# Minibinder mutations against orotate phosphoribosyltransferase

The target was orotate phosphoribosyltransferase from Alphaproteobacteria.

Target sequence: MSSETKLLLSDLARQIAEVATLEGEFVLRSGQVSARYFDKYSFEGLPHILRPLARAMSELLPPETEIIAGLELGGVPLVTAMSLETGLPAAFVRKEPKSYGTCRAIEGQNLTGRKVVFVEDVISTGGAVADALRLATQEGADVRAVVCAIWRGDDAPAIHAAPELPVYPVFTRADLEVQLGDQACQMESQ

Starting binder sequence: MEMTNKEALKYLEEIEKVVNENKEKIDKESSYPVKFMKVIIVLAREKLLENLGKPADPGIKQAMYILLKFLDEAGLAEGFEEVLKELQ

Predicted complex (target, then binder):
């Protein structure tokens, strides 16, 4: 990784941390009260963050990648921005199949016999990725990796239910917390 | 028929008008929030303006396809049927 690339990524991490960290008094899903809260959707709605983030994620794609597939919802803006950057065809994976139209969970591309990389915004446990992998494999896709914006798991990046599937994050939780300095606190995401 | 970036920009502007006029309906009835649609529109417009005379590349076609599919969830893709066919 070049020195220029490290500087660009460090600046991007800083911007994400600054925009996504809310200060105040927040009741978390655990019931715990926190002075800070991580709002992952805040950064995906900003073009000046989304574009360089998509570029960084595109650099992590295996060279054999034929289709990128974004997981609903947070993966969809990312996979679209990555498709605009790379020209790669994009698909998206719904949480629930539609009850009308095609009634398929995977839309936009035929994945049969194709080398697919999943795109996700934030991964903590990887359950959604494991579900998407099962569906894509049933369609005959060759899923090669997962690229995500932020890995928030406690261990090295991996999908527990599919440990052989490589996970390539742009940032870890620690990368974002370094940008907050001495005032860093526990960040929450759902 | 090969859609040019100039033609794609015209369709993107029509899509943007629908998004701007129906924000509450989209956020209520589509699984894809207005703010994500707007970001994609901005990025697609910027790429289109770089090369207006060239054919629309797959990324442009995919961006418009995704926008229209999620507008359709809110019943707002009426009038875009022929564009959707072209984007397949």
């Amino acid at each position: 990784m070049s020195s220029e690339t490290k500087l660009l990524l460090s600046d991007l991490a800083r911007q994400i941390a600054e925009v996504a960290t809310l200060e105040g008094e927040f009741v978390l899903r655990s019931g715990q009260v926190s002075a800070r809260y991580f709002d992952k959707y805040s950064f995906e709605g900003l073009p000046h963050i989304l574009r360089p983030l998509a570029r960084a994620m595109s650099e992590l794609l295996p060279p054999e990648t034929e289709i990128i597939a974004g997981l609903e919802l947070g993966g969809v803006p990312l996979v679209t921005a990555m498709s605009l950057e790379t020209g790669l065809p994009a698909a998206f994976v719904r949480k629930e199949p539609k009850s009308y139209g095609t009634c398929r969970a995977i839309e936009g591309q035929n994945l049969t016999g194709r080398k697919v990389v999943f795109v996700e915004d934030v991964i903590s446990t990887g359950g959604a990725v494991a579900d998407a992998l099962r569906l894509a494999t049933q369609e005959g896709a060759d899923v090669r990796a997962v690229v995500c914006a932020i890995w928030r798991g406690d261990d090295a990046p991996a999908i527990h239910a599919a440990p052989e599937l490589p996970v390539y994050p742009v940032f870890t939780r620690a990368d974002l917390e370094v940008q907050l300095g001495d005032q860093a606190c526990q960040m929450e995401s759902q | 028929m090969e859609m040019t970036n100039k033609e794609a920009l015209k369709y993107l502007e029509e899509i943007e008008k629908v998004v701007n006029e129906n924000k509450e309906k989209i956020d209520k009835e589509s699984s894809y929030p207005v703010k994500f649609m707007k970001v994609i529109i901005v990025l697609a417009r910027e790429k289109l303006l770089e090369n207006l005379g060239k054919p629309a590349d797959p990324g442009i076609k995919q961006a418009m396809y995704i926008l229209l599919k999620f507008l359709d969830e809110a019943g707002l893709a009426e009038g875009f049927e022929e564009v959707l066919k072209e984007l397949q």

All structures and binding effects were predicted by computation, and none was measured experimentally.

## 1. G59I

The starting design served as the first reference, meaning the best design so far. Its G59, in helix 3, lay in marginal contact with target S83, L84 and G87 and was mutated to isoleucine. Computed binding went down, and glycine stayed. The variant could not be placed reliably on the target, so its contacts were unknown. A bulky, branched side chain probably did not fit where the helix approached the target so closely.

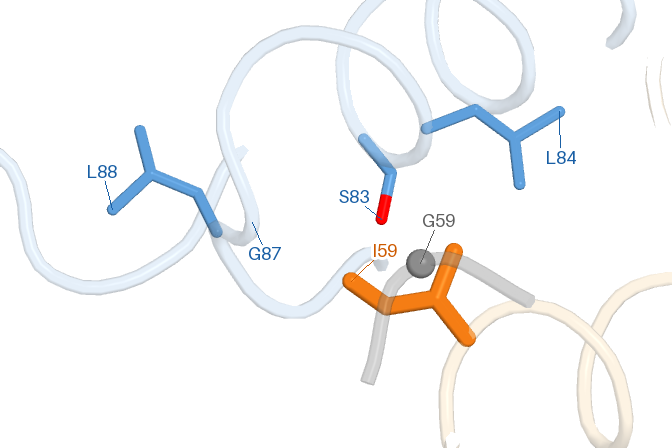
G59I is shown with the old residue in gray, the new side chain in orange, and target S83, L84, G87 and L88 in blue. These views use one predicted model apiece and draw its polar contacts as dashes; the text follows the consensus of the predictions, so the two can differ.

## 2. E73D

Binder E73, in helix 3, formed a salt bridge with target R94 and was shortened to aspartate. Predicted affinity was higher, and this variant became the reference. D73 paired with target K98 as well as R94. Nearby, binder K69 gained a salt bridge to target E107, and binder F70 met target V76. The shorter acid may have preserved the charge pairing while letting the helix settle more favorably.

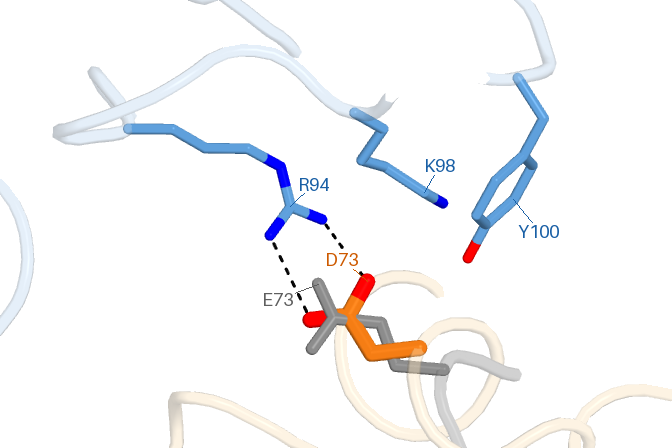
E73D is shown with target R94, K98 and Y100.

## 3. L43Q

In binder helix 2, L43 rested against target P47, L50 and R51. Its mutation to glutamine was predicted to be damaging and was dropped. Q43 touched target R51, A81 and L84 and hydrogen-bonded to the A81 backbone, but left P47 and L50. Binder V42 also lost target P47, while binder I40 traded target P77 for A81. The hydrogen bond apparently did not repay the cost of burying a polar amide in a largely hydrophobic patch.

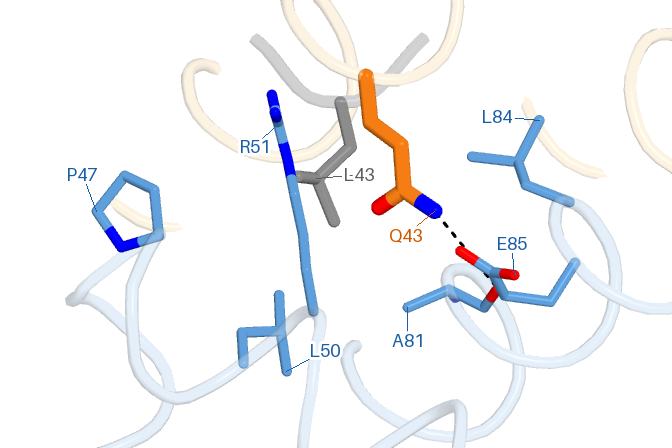
L43Q is shown among target P47, L50, R51, A81 and L84.

## 4. Q88S

The binder's C-terminal residue, Q88, had no lasting contact with the target and was changed to serine. Computed binding was essentially unchanged, so the reference stood. S88 was equally unengaged, which probably explained the neutral result, although binder S31 picked up packing against target E72.

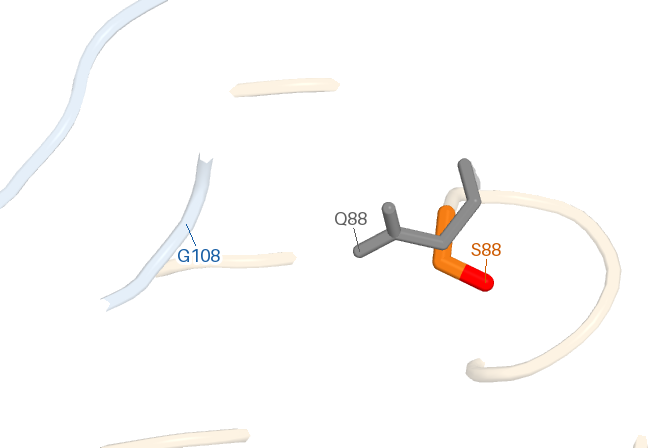
Q88S is shown with target G108.

## 5. Y32L

Leucine replaced Y32, a binder loop residue that lay against target V76 and P77. The variant ranked better and was adopted as the reference. L32 kept the V76 contact but not the one with P77, so the contacts alone did not explain the gain. A smaller, wholly nonpolar side chain may have been easier to accommodate on this hydrophobic surface.

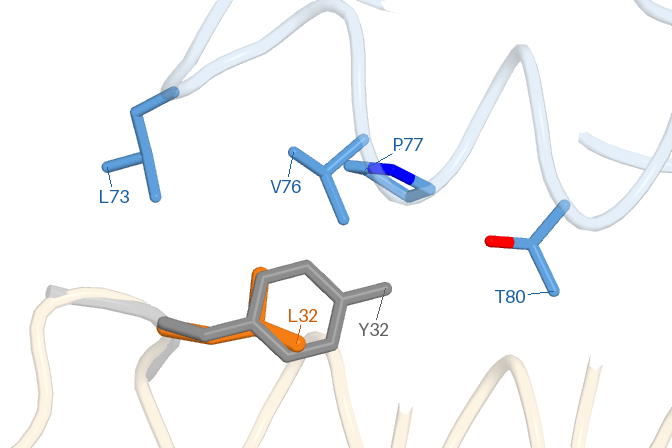
Y32L is shown beside target L73, V76, P77 and T80.

## 6. F36R

Binder F36, in helix 2, nestled among target Y41, E44, G45, L73 and P77. Mutating it to arginine was expected to reduce affinity sharply, and phenylalanine was retained. No dependable bound arrangement emerged. The likely cause was the loss of aromatic packing together with the burial of a charge, for which target E44 seemingly could not compensate.

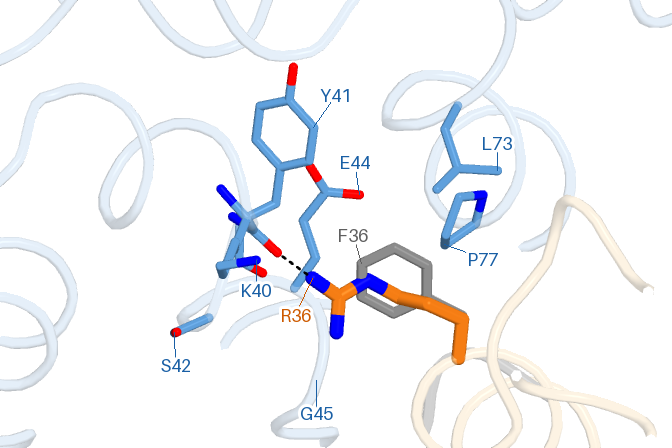
F36R is shown among target Y41, E44, G45, L73 and P77.

## 7. F36W

The same binder phenylalanine, with the same target neighbors, was changed to tryptophan. This was predicted to be tolerated, and the reference did not change. W36 hydrogen-bonded to the backbone of target Y41 and touched G74 instead of G45. Binder K35 took up target G45, while binder P33 lost target L73. The site seemed to accept a larger aromatic ring, with gains and losses roughly cancelling.

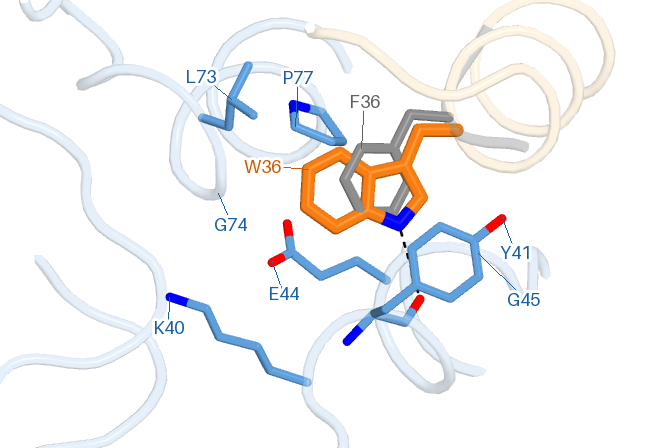
F36W is shown among target Y41, E44, G45, L73, G74 and P77.

## 8. D72I

D72, in binder helix 3, made no persistent target contact and was mutated to isoleucine. The variant ranked level with the reference and was not kept. I72 reached target Y100, and binder D73 gained a hydrogen bond to that tyrosine. These additions may have been too peripheral to matter.

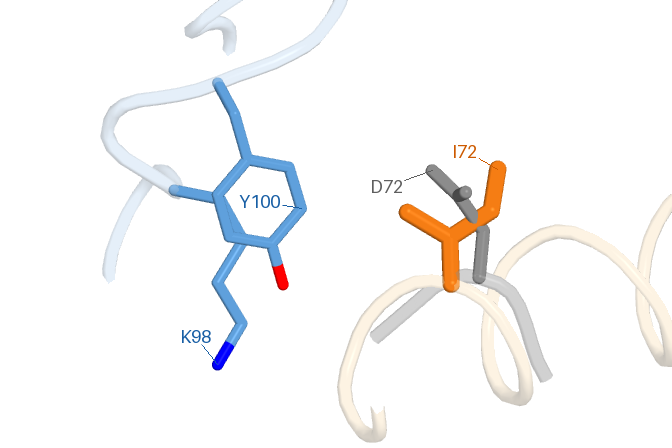
D72I is shown with target K98 and Y100.

## 9. D73T

Binder D73, salt-bridged to target R94 in the current reference, was changed to threonine. Predicted affinity was lower, so aspartate stayed. T73 only grazed R94. The salt bridge between binder K69 and target E107 disappeared, as did the contact between binder F36 and target G45. Since glutamate and aspartate had both paired with R94, the missing negative charge was the likely cause.

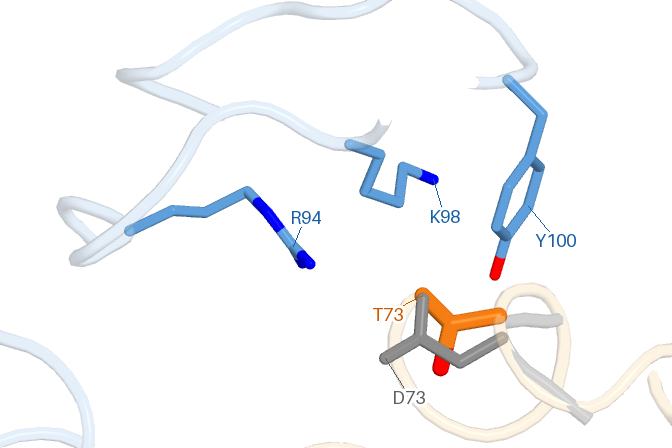
D73T is shown with target R94, K98 and Y100.

## 10. I40A

Binder I40, in helix 2, leaned on target P77 and T80 and was trimmed to alanine. The variant ranked worse and was set aside. A40 made only faint contact with target T80 and L84, suggesting that a methyl group was too small to fill the space between the helices.

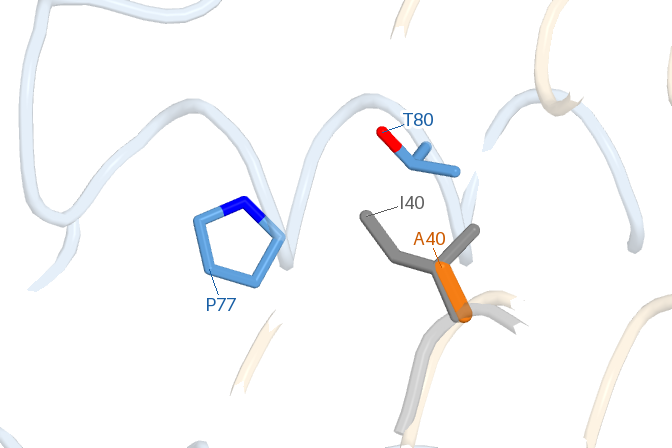
I40A is shown beside target P77 and T80.

## 11. Q62S

Q62, in binder helix 3, touched target P89 and A90 and hydrogen-bonded to Q109 and the A90 backbone. With serine in its place, computed binding went up, giving a new reference. S62 kept both the packing and the backbone bond at A90 but gave up P89 and Q109. Binder P58 now met target P89, although binder I40 lost target P77 and binder I66 lost target T80. Serine may have made the backbone bond with less crowding and less flexibility to lose.

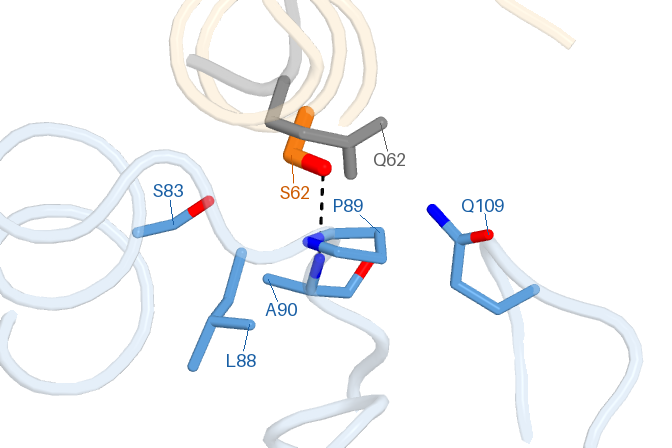
Q62S is shown with target S83, L88, P89, A90 and Q109.

## 12. F36Y

Binder F36, now contacting target Y41, E44, G45 and P77, was mutated to tyrosine. Predicted affinity was about the same, and phenylalanine remained. Y36 exchanged packing against target Y41 for a hydrogen bond to its backbone and kept the other contacts. As with tryptophan, the aromatic ring appeared to matter more than the added bond.

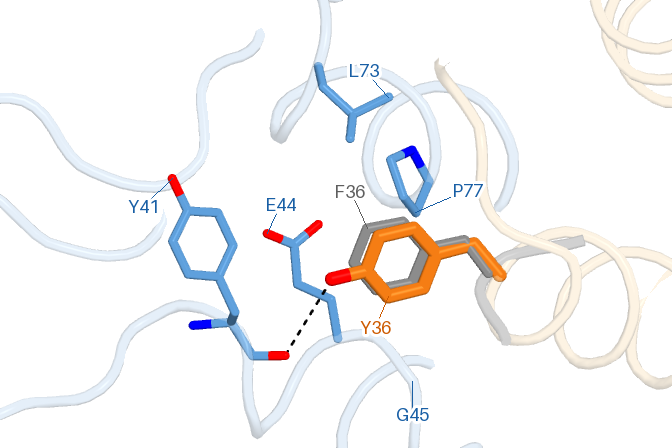
F36Y is shown among target Y41, E44, G45, L73 and P77.

## 13. Y65F

Binder Y65, in helix 3, lay over target G108. Removing its hydroxyl by mutation to phenylalanine left computed binding steady, and the change was not carried forward. F65 still covered G108, and binder D73 regained its salt bridge to target K98. The ring alone probably supplied the contact at position 65.

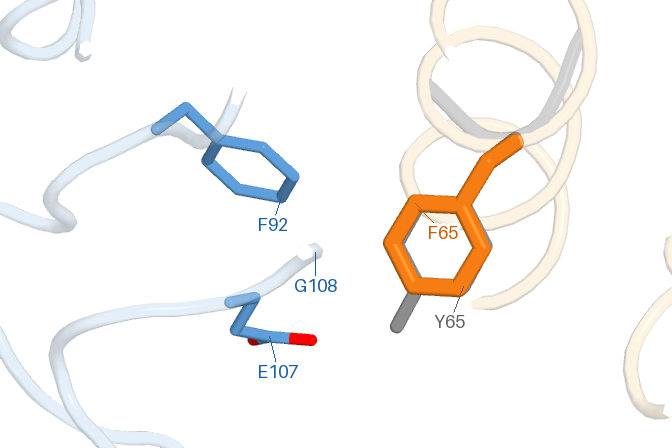
Y65F is shown with target F92, E107 and G108.

## 14. G59N

Asparagine replaced binder G59, which lightly brushed target S83, L84, G87 and L88. The mutation was predicted to be severely damaging and was rejected. N59 pressed against L84 and G87 and hydrogen-bonded to the L84 backbone, but binder P58 lost target P89 and binder I60 lost target L84. The added side chain may have wedged the start of helix 3 away from the target.

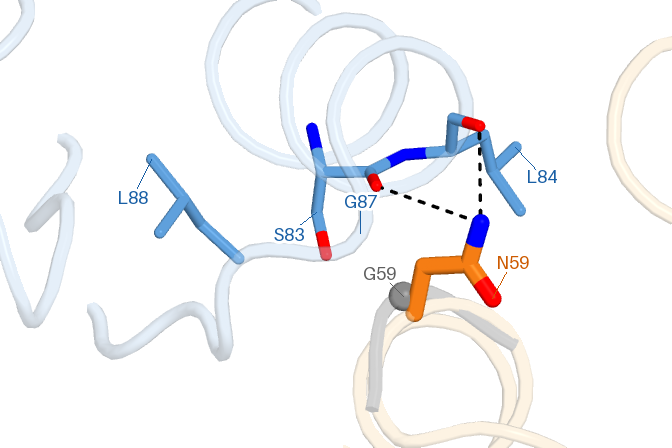
G59N is shown beside target S83, L84, G87 and L88.

## 15. I66T

Binder I66, in helix 3, contacted target F92 and was changed to threonine. The variant ranked alongside the reference and did not replace it. T66 still touched F92, so a smaller branched side chain seemed sufficient, even with a polar hydroxyl.

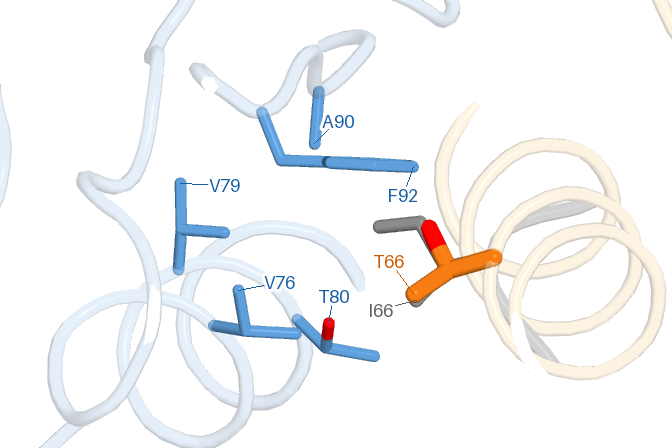
I66T is shown with target V76, V79, T80, A90 and F92.

## 16. G59S

Binder G59, still just within reach of target S83, L84, G87 and L88, was mutated to serine. This was predicted to be tolerated without benefit, so glycine was kept. S59 rested against S83, L84 and G87, while binder I60 lost target L84. The gap apparently admitted serine but not isoleucine or asparagine, although size alone did not explain why asparagine fared so poorly.

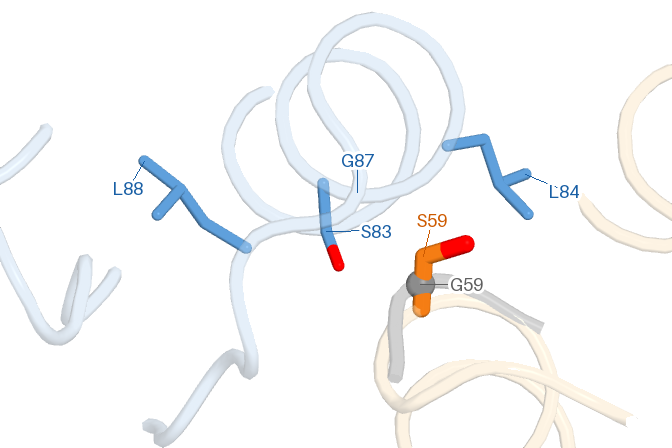
G59S is shown beside target S83, L84, G87 and L88.

## The best design and what the predictions favored

The best design carried E73D, Y32L and Q62S. It ranked far better than the start, and its interface was predicted with confidence.

Final binder sequence: MEMTNKEALKYLEEIEKVVNENKEKIDKESSLPVKFMKVIIVLAREKLLENLGKPADPGIKSAMYILLKFLDDAGLAEGFEEVLKELQ

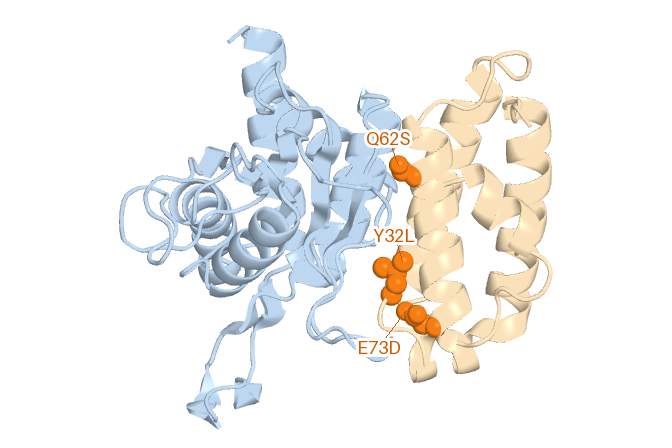
The final complex is shown with the target in pale blue, the binder in pale orange, and the side chains that differ from the start as orange spheres.

The predictions favored a hydrophobic face on binder helix 2. This meant an aromatic ring at position 36 against target Y41, E44 and P77, a substantial aliphatic side chain at 40 against target T80, and leucine at 43 against target L50 and R51. Binder V39, V42 and A44 extended this face, and binder E46 paired with target R51, although none of these was varied. In the preceding binder loop, leucine was preferred to tyrosine at 32, beside target V76.

Along binder helix 3, the predictions favored glycine or serine at 59, serine at 62 to bond with the target A90 backbone, and a short acid at 73 facing target R94. Binder positions 65, 66, 72 and 88 accepted the mutations tried without a computed gain. The changes to avoid were arginine at 36, a very small side chain at 40, a polar amide at 43, larger side chains at 59 and loss of the charge at 73.